The binder, an antibody Fv, covers a mixed surface on a restriction endonuclease from an unclassified Methanosarcina. Aromatic and aliphatic side chains form a greasy patch where a helix meets strands, and acidic residues and a lysine-bearing helix lie alongside. All structures and outcomes here are computed predictions, untested by experiment.

Target sequence: MDGYKFEEFMKCVYEDLGYSVYHTPFSGDQGADLILTSKRKTKIAVQVKRYSGKVSNSAVQEVVAAKGFYKCTEGIVVTNSYFTDSAKQLAEANFIDLVDRNELEKLINTIHD

Starting antibody: VH: EVQLVESGGGLVQPGGSLRLSCAASGFTIENRFMHWVRQSPGKGLEWVARINTYSDSTRYADSVKGRFTISADTSKNTAYLQMNSLRAEDTAIYYCSRGLIFTDGSLRYWGQGTLVTVSS VL: DIQMTQSPILLSASVGDRVTITCRASQDISNSLAWYQQRTNGSPRLLIYSATSLQSGVPSRFSGSRSGTDFTLTISSLQPEDIADYYCQQYYKLPFTFGAGTKVEIK

Structure prediction before any mutation:
């Protein structure tokens, strides 16, 4: 459960950006923690990872599956940490955006700016 | 394979107009920040315009505001730069580029560029 | 607007040399700095993002570092294919701004 408060924080971040946010049920998870709906009605699957170490390609695999299950057009993995090279390679191959600690800081600063 | 292909450049007289296109393949431009950046011998690399395709929000450099319009057609997976009231200082190679979802991040992918020459 | 002061303008070095290019921001930009390579007749190619993060497919001889508002691109062992112009760019806030560039050549 150490990532749930981070998920709630990320929900608030995306709501502030103007998305409608659905927080998926914790148990029975289909590979996404949040489902965003844009003003253009596109859906985005988001996997949120709070780790002390690097996030592996398994997180990318999960969000790819979630795109199918939730019928999303985009997938994102967000972390307060960094990604392994294999995660970056798999994300590029599957068109998944990766938001590491540095890009997350940029996103948060964009909201406050 | 991610590709961005710019087109529509050419020679135009001052006061004229051009429309640049940026056709994307290997990704969808939905939910992206799409940018135009230009490069000239006099000013080097200069950011020109940005569109946020999920909100249709646009931003422009002061030097082009009121004269240029960035737009996107997600059904054609193409971004555009409409350039009106062109001036000699608009002469440059124009690149389109892609950012990350939700962030005005680094410009990860660039097209080959299209040359715009504004001359009498 | 945020000014990016890049140096040197021209860098001449031998194959195998350690090469260092610097860029100073006129204000704090956090880690929102990128480095680009541009070969003759080519378009810019992202090397480093977030000041220190290596872009996928970029050789590990490239690295980036930050000290306050001073940013550095390092090539640990210069190769012939690294002959190019190099640019820093801040993306902390619009308008995005670029350094004037550094031409790297083999002597």
């Amino acid at each position: 459960m150490d990532g749930y408060k981070f998920e709630e924080f990320m929900k608030c971040v995306y709501e502030d950006l103007g998305y409608s946010v659905y927080h998926t049920p914790f148990s029975g998870d289909q590979g996404a923690d949040l489902i965003l709906t844009s003003k253009r009605k596109t859906k985005i699957a988001v996997q949120v990872k709070r780790y002390s170490g690097k996030v592996s390609n398994s997180a990318v695999q999960e969000v790819v599956a979630a795109k199918g299950f939730y019928k999303c057009t985009e997938g994102i993995v967000v972390t307060n940490s960094y990604f392994t090279d294999s995660a970056k390679q798999l994300a590029e191959a599957n068109f998944i955006d990766l938001v590491d600690r540095n890009e997350l800081e940029k996103l948060i600063n964009t909201i406050h700016d | 394979e991610v590709q961005l292909v710019e087109s529509g450049g050419g020679l135009v007289q001052p006061g004229g107009s051009l429309r640049l296109s940026c056709a994307a393949s290997g990704f969808t431009i939905e939910n992206r920040f799409m940018h135009w950046v230009r490069q000239s011998p006099g000013k080097g690399l200069e950011w020109v315009a940005r569109i946020n395709t999920y909100s249709d929000s646009t931003r422009y450099a002061d030097s082009v505001k009121g004269r240029f319009t960035i737009s996107a057609d997600t059904s054609k997976n193409t971004a555009y730069l409409q350039m009106n009231s062109l001036r000699a200082e608009d002469t440059a190679i124009y690149y389109c580029s892609r950012g990350l979802i939700f962030t005005d991040g680094s410009l990860r992918y660039w097209g080959q560029g299209t040359l715009v020459t504004v001359s009498s | 607007d945020i000014q990016m002061t890049q140096s040197p303008i021209l860098l001449s070095a031998s194959v195998g040399d350690r090469v260092t290019i610097t860029c100073r921001a006129s204000q704090d930009i956090s880690n929102s700095l990128a480095w680009y390579q541009q070969r003759t007749n080519g378009s810019p190619r992202l090397l480093i993002y977030s000041a220190t993060s290596l872009q996928s497919g970029v050789p590990s001889r490239f690295s980036g570092s930050r000290s306050g508002t001073d940013f550095t691109l390092t090539i640990s062992s210069l190769q012939p294919e690294d002959i190019a112009d190099y640019y820093c760019q801040q993306y902390y806030k619009l308008p995005f701004t670029f350094g004037a560039g550094t031409k790297v050549e083999i002597k």

Numbering runs sequentially along each chain, not by an antibody scheme. Binder residues are marked heavy or light; unmarked residues belong to the target.

## Round 1: the greasy patch

Heavy Phe102, in CDR-H3, rests against Tyr14, Tyr19, Leu36, Ile44 and Ile76. What happens on changing this phenylalanine to histidine?

Predicted binding is about the same, and the starting design stays. Histidine contacts Tyr14, Leu17 and Tyr19 and hydrogen bonds to Tyr19, which may offset the lost hydrophobic contact.

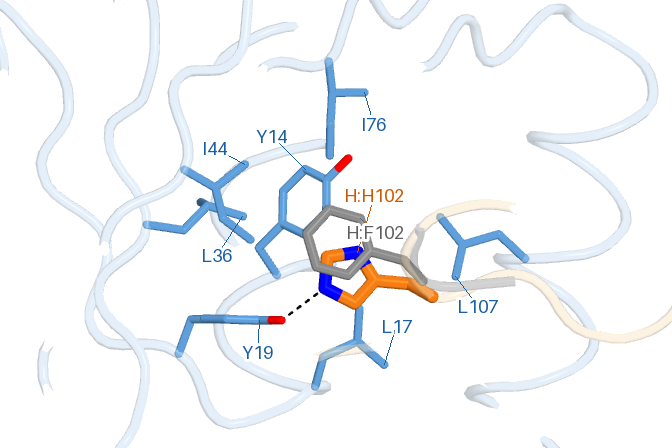
Heavy phenylalanine 102 (gray) to histidine (orange), with target residues including Tyr14, Leu17 and Tyr19 in blue. Here and below, any dashes link polar atoms that lie close in one sampled model; some don't hold up in repeat predictions, and the text doesn't count them.

## Round 2: CDR-H3 and the light chain

Heavy Leu100 touches Glu103, and heavy Ile101 lies against Glu74, Ile76 and Asp97. Light Tyr49 and Leu54 graze Lys88. What follows from heavy leucine 100 to tryptophan, heavy isoleucine 101 to lysine, light tyrosine 49 to leucine and light leucine 54 to glutamate?

The variant is expected to be a much weaker binder, with no reliable placement on the target. Bulk or charge may disrupt the fit of CDR-H3, but no change is isolated.

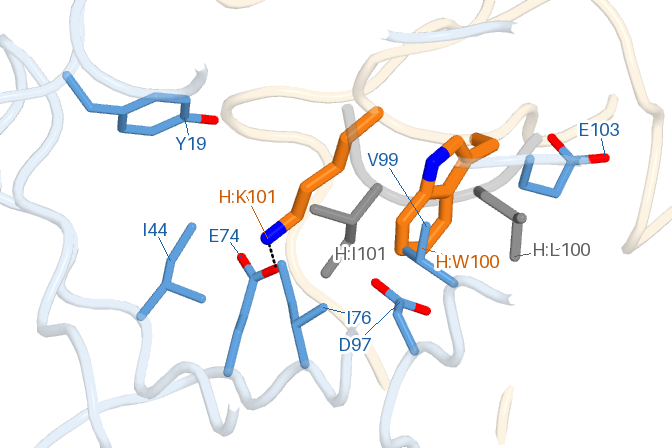
Heavy isoleucine 101 to lysine and leucine 100 to tryptophan, near Ile76, Asp97 and Glu103.

## Round 3: polar side chains

Heavy Tyr54 touches Tyr19 and heavy Thr103 touches Leu107, while light Ser50 and Ser56 hydrogen bond to Glu103 and Glu92 respectively. How do heavy tyrosine 54 to phenylalanine, heavy threonine 103 to valine, light serine 50 to aspartate and light serine 56 to alanine fare?

Predicted binding hardly moves, and none is kept. Light Asp50 forms a salt bridge with Lys106 but sits near the acidic Asp100 and Glu103, and light-chain hydrogen bonds disappear. Gains and losses plausibly cancel.

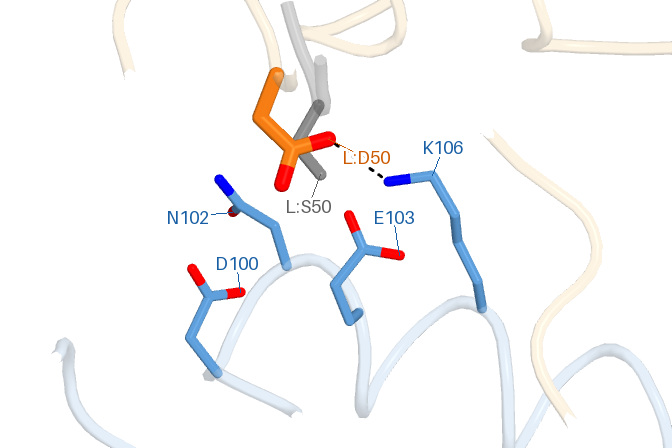
Light serine 50 to aspartate, among Asp100, Asn102, Glu103 and Lys106.

## Round 4: charge in CDR-H1

Heavy Glu30 only brushes Thr42 and Glu74. What does changing this glutamate to lysine do?

It is predicted to weaken binding greatly, leaving the complex uncertain. The sparse original contacts do not explain this, though an acid may suit the nearby Arg40 better.

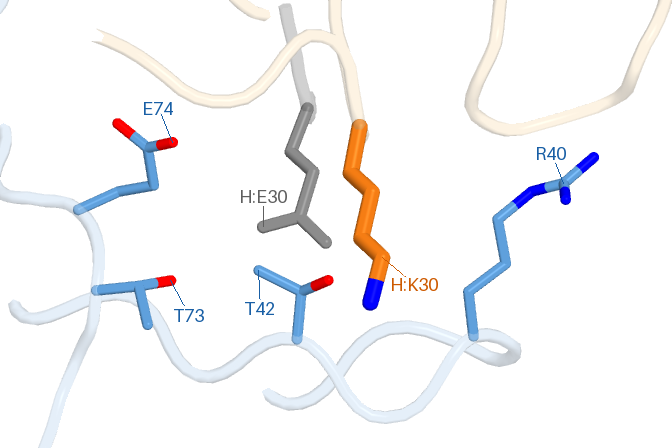
Heavy glutamate 30 to lysine, near Arg40, Thr42 and Glu74.

## Round 5: a hydroxyl in CDR-L3

Light Tyr91 hydrogen bonds to Glu103 and, through its backbone, to Lys106. What about changing this tyrosine to phenylalanine?

Expected binding stays level, so the tyrosine remains. The backbone bond survives, and heavy Arg108 gains a salt bridge to Glu103, perhaps standing in for the hydroxyl.

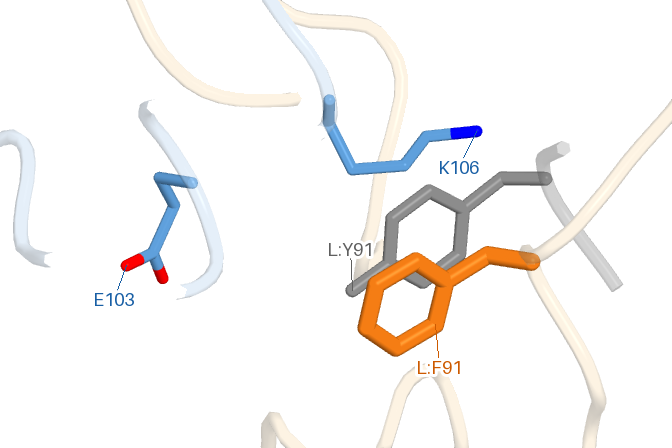
Light tyrosine 91 to phenylalanine, beside Glu103 and Lys106.

## Round 6: along CDR-H3

Heavy Leu100 meets Glu103, while heavy Asp104, heavy Tyr109 and light Ser30 skim Lys106, Glu92 and Glu105 respectively. What comes of heavy leucine 100 to arginine, heavy aspartate 104 to glycine, heavy tyrosine 109 to proline and light serine 30 to arginine?

Much weaker binding is predicted, and no dependable arrangement emerges. Glycine and proline alter backbone flexibility and could reshape the loop, though any of the changes may be responsible.

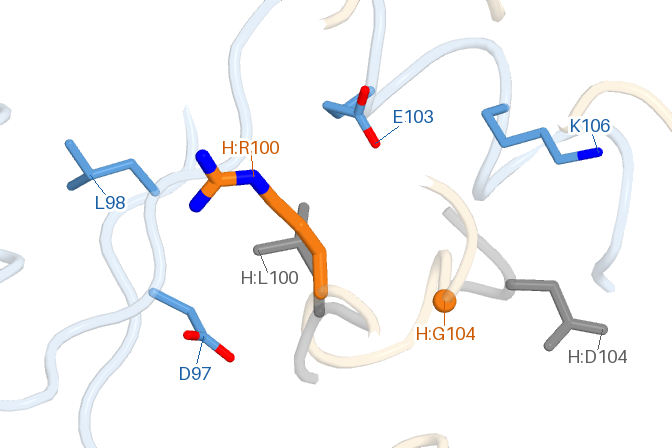
Heavy leucine 100 to arginine and aspartate 104 to glycine, near Asp97, Glu103 and Lys106.

## Round 7: center and rim

Heavy Ile101 sits against Glu74, Ile76 and Asp97, heavy Glu30 and Tyr109 make glancing contacts, and light Ser56 bonds to Glu92. What is the effect of heavy glutamate 30 to glutamine, heavy isoleucine 101 to tyrosine, heavy tyrosine 109 to phenylalanine and light serine 56 to aspartate?

This is expected to be a far weaker binder, and its position is unresolved. Crowding at heavy 101 and repulsion between light Asp56 and Glu92 are both possible causes.

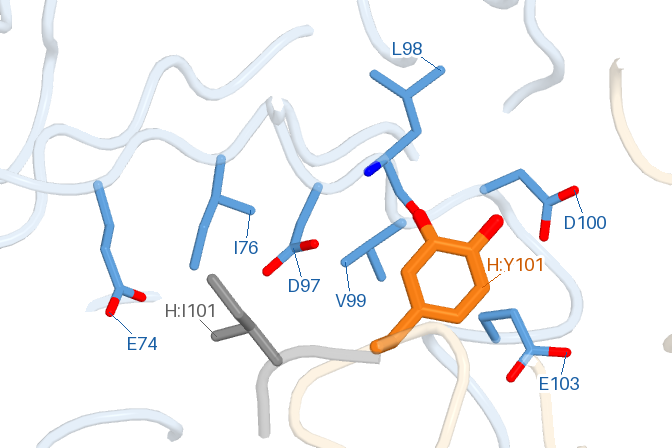
Heavy isoleucine 101 to tyrosine, near Glu74, Ile76 and Asp97.

## Round 8: loops of both chains

Heavy Phe102 occupies the greasy patch and light Asn31 bonds to Asn102; heavy Phe33 and light Leu94 have no lasting target contact. How does the design respond to heavy phenylalanine 33 to isoleucine, heavy phenylalanine 102 to histidine, light asparagine 31 to tyrosine and light leucine 94 to lysine?

The combination is predicted to strengthen binding and becomes the best design so far. Heavy His102 again bonds to Tyr19, light Tyr31 leans on Asn102, and light Lys94 pairs with Asp113. That salt bridge may help, but the credit cannot be divided; the histidine alone was neutral.

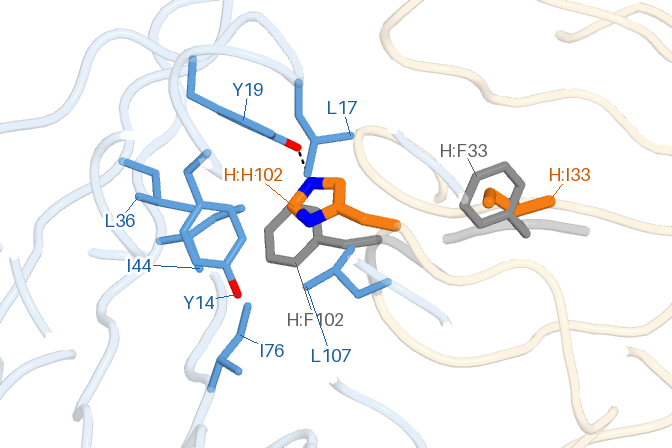
Heavy phenylalanine 102 to histidine and phenylalanine 33 to isoleucine, with Tyr14, Leu17 and Tyr19.

## Round 9: facing the strands

Heavy Asn31 bonds to Tyr19, heavy Arg32 forms salt bridges with Glu74 and Asp97, heavy Ile101 touches those acids and Ile76, and heavy Tyr109 grazes Glu92. What results from heavy asparagine 31 to glutamine, arginine 32 to histidine, isoleucine 101 to leucine and tyrosine 109 to serine?

Predicted binding falls sharply. Heavy Gln31 bonds to Thr42 instead, heavy His32 scarcely reaches the acids, and heavy Leu101 loses Glu74. A looser hold on the acidic pair may contribute.

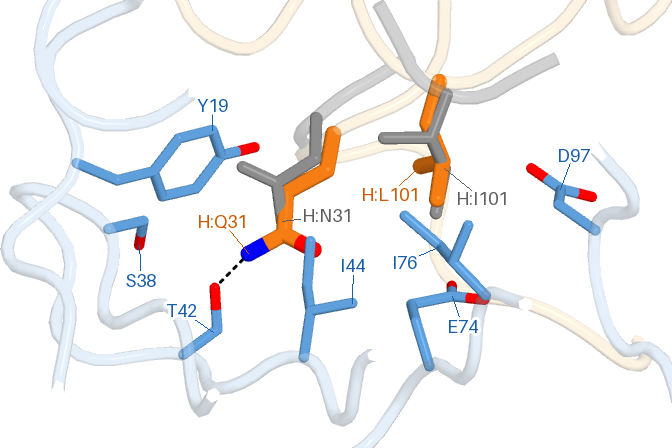
Heavy asparagine 31 to glutamine and isoleucine 101 to leucine, near Tyr19, Thr42, Ile44 and Ile76.

## Round 10: the acidic pair

Heavy Arg32 pairs its charge with Glu74 and Asp97. What happens when the only change is arginine 32 to tyrosine?

The variant is expected to be a much stronger binder and is now the best design so far. The tyrosine lies against both acids and hydrogen bonds to them. Heavy Thr28 gains a backbone bond to Glu74 and heavy Thr74 a bond to Arg40, although heavy Ile101 loses its backbone bond to Asp97. A rigid ring with a hydrogen bond donor seems to seat this region better than a flexible charge.

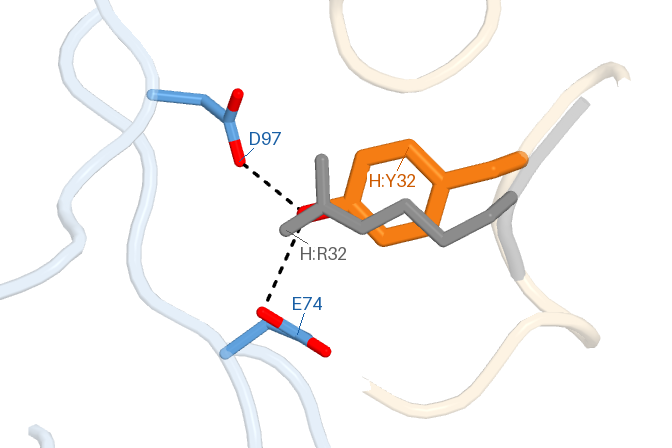
Heavy arginine 32 to tyrosine, beside Glu74 and Asp97.

## Round 11: an isomer

Heavy Ile33 just reaches Thr110. Does changing this isoleucine to leucine matter?

Predicted binding is essentially unchanged, and the isoleucine stays. Leucine meets Thr110 more fully while heavy Thr103 trades Leu107 for Lys106, apparently an even exchange.

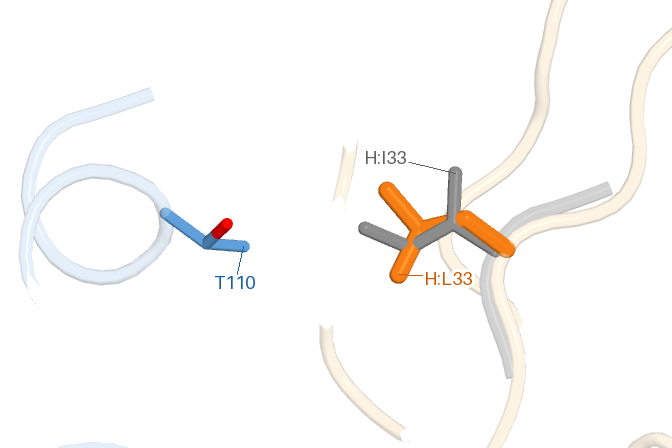
Heavy isoleucine 33 to leucine, next to Thr110.

## Round 12: neighboring acids

Heavy Asp104 rests on Thr110, near the similarly charged Asp113. What does changing heavy aspartate 104 to tyrosine bring?

It is predicted to weaken binding considerably. Tyrosine keeps Thr110 and hydrogen bonds to Asp113, yet heavy Leu100 loses Leu98 and heavy His102 loses Tyr14 and Leu107. The aspartate may hold CDR-H3 in a shape that outweighs any repulsion.

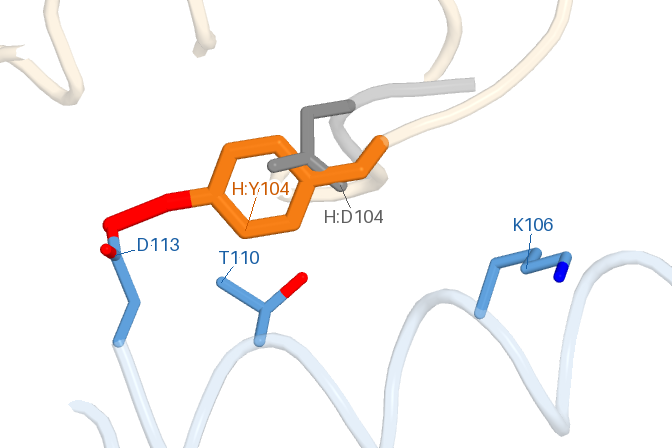
Heavy aspartate 104 to tyrosine, with Lys106, Thr110 and Asp113.

## Round 13: CDR-H2

Heavy Arg59 hydrogen bonds to the backbone of Asp113. How does arginine 59 to tyrosine compare?

Expected binding is similar, and the arginine is retained. Tyrosine makes no persistent contact, suggesting that this bond to the target's last residue adds little.

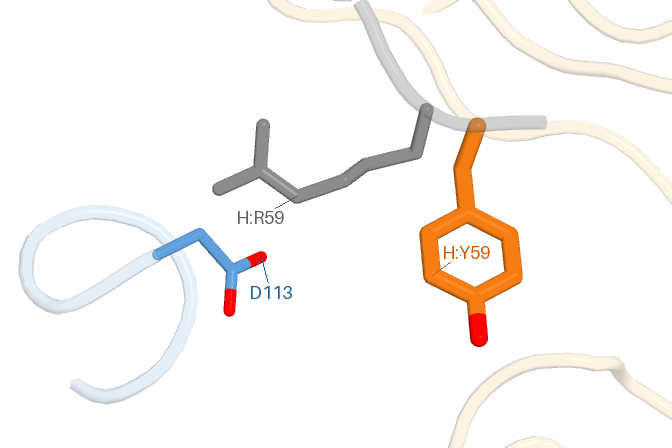
Heavy arginine 59 to tyrosine, near Asp113.

## Round 14: charges along the helix

Heavy Asp104 touches Thr110, heavy Arg108 pairs with Glu103, light Ser30 brushes Glu105, and light Lys94 pairs with Asp113. What follows from heavy aspartate 104 to alanine, heavy arginine 108 to lysine, light serine 30 to arginine and light lysine 94 to arginine?

A much weaker binder is expected. Light Arg30 and Arg94 form salt bridges with Glu105 and Asp113, and heavy Lys108 turns to Glu92. However, heavy Leu100 loses Leu98 and Val99, and heavy Tyr32 its bond to Asp97. Removing the aspartate is a plausible cause, though not isolated here.

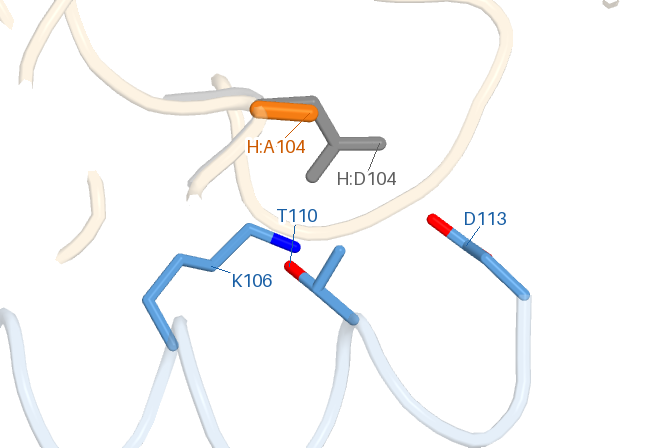
Heavy aspartate 104 to alanine, with Lys106, Thr110 and Asp113.

## Round 15: moving aromatic rings

Heavy Asn31 bonds to Tyr19 and heavy Tyr32 to the acidic pair; light Ser30 skims Glu105 and light Tyr49 touches Glu103. How do heavy asparagine 31 to tyrosine, heavy tyrosine 32 to asparagine, light serine 30 to tyrosine and light tyrosine 49 to valine perform?

Binding is predicted to weaken severely, with no trustworthy docking. Asparagine may be too short to replace heavy Tyr32, but the other changes could also contribute.

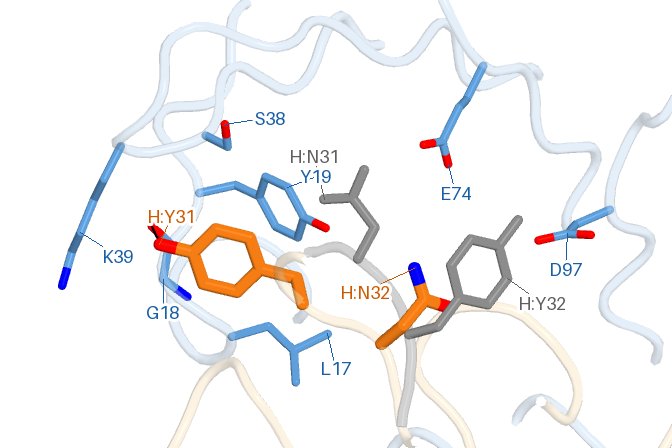
Heavy asparagine 31 to tyrosine and tyrosine 32 to asparagine, near Tyr19, Glu74 and Asp97.

## Round 16: acid to amide

Heavy Asp104 still lies against Thr110, close to Asp113. What about aspartate 104 to asparagine, which keeps the size and removes the charge?

Predicted binding drops steeply. Asparagine only grazes the helix's end, and contacts with Asp97, Leu98 and Leu107 are lost elsewhere. Since tyrosine also fared poorly, the carboxylate itself probably supports the loop's fit.

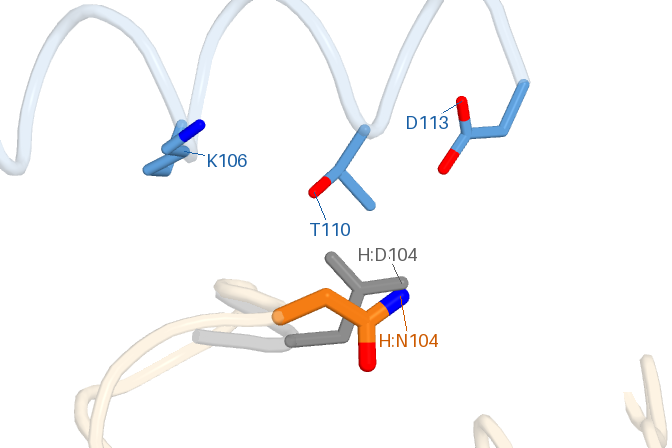
Heavy aspartate 104 to asparagine, with Lys106, Thr110 and Asp113.

## Round 17: the base of CDR-H3

Heavy Arg98 forms a salt bridge with Asp97. What is the effect of changing this arginine to proline?

The result is expected to be a far weaker binder. Proline has no stable target contact, and heavy Tyr32 loses Glu74. Both the missing charge and a constrained backbone could be responsible.

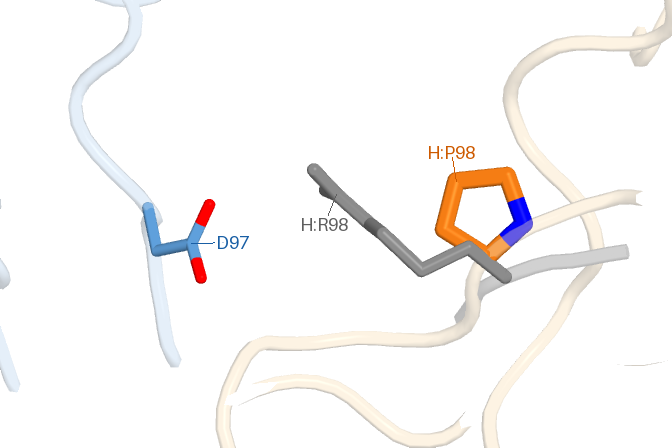
Heavy arginine 98 to proline, near Asp97.

## Round 18: beside a lysine

Light Tyr92 makes only faint contact with Lys106. What does tyrosine 92 to glutamate do?

Predicted binding holds about steady, and the change is not kept. Glutamate forms a salt bridge with Lys106, but light Tyr91 loses its backbone bond there, perhaps cancelling the gain.

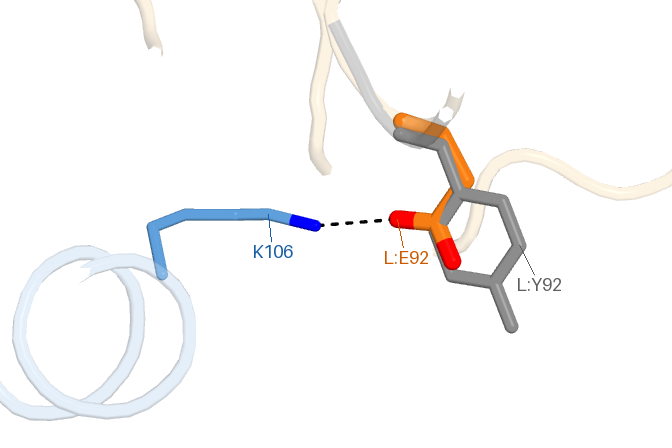
Light tyrosine 92 to glutamate, beside Lys106.

## What the predictions favor

The best design overall comes from round 10 and carries heavy Tyr32, Ile33 and His102 with light Tyr31 and Lys94. It is expected to be a much stronger binder than the start, and its interface is modelled with confidence.

Final antibody: VH: EVQLVESGGGLVQPGGSLRLSCAASGFTIENYIMHWVRQSPGKGLEWVARINTYSDSTRYADSVKGRFTISADTSKNTAYLQMNSLRAEDTAIYYCSRGLIHTDGSLRYWGQGTLVTVSS VL: DIQMTQSPILLSASVGDRVTITCRASQDISYSLAWYQQRTNGSPRLLIYSATSLQSGVPSRFSGSRSGTDFTLTISSLQPEDIADYYCQQYYKKPFTFGAGTKVEIK

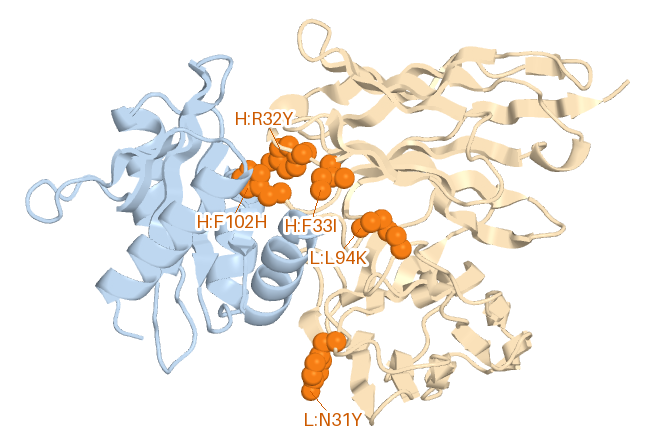
The final complex, with the target pale blue, the binder pale orange and side chains that differ from the start as orange spheres.

The predictions favor a hydrogen-bonding ring, tyrosine, at heavy 32 against Glu74 and Asp97, with arginine at heavy 98 also engaging Asp97. They favor acids at heavy 30, which ends up paired with Arg40, and at heavy 104, despite the nearby Asp113. The greasy patch accepts phenylalanine or histidine at heavy 102. Leucine and isoleucine at heavy 100 and 101 appear worth keeping, though their replacements came only in groups. On the light chain, Ser50 and Tyr91 bond to Glu103, and Lys94 offers Asp113 a positive partner.

The predictions argue against reversing the charge at heavy 30, replacing heavy Asp104 or putting proline at heavy 98. They also warn against counting on added salt bridges at the rim, which can come at the cost of existing contacts.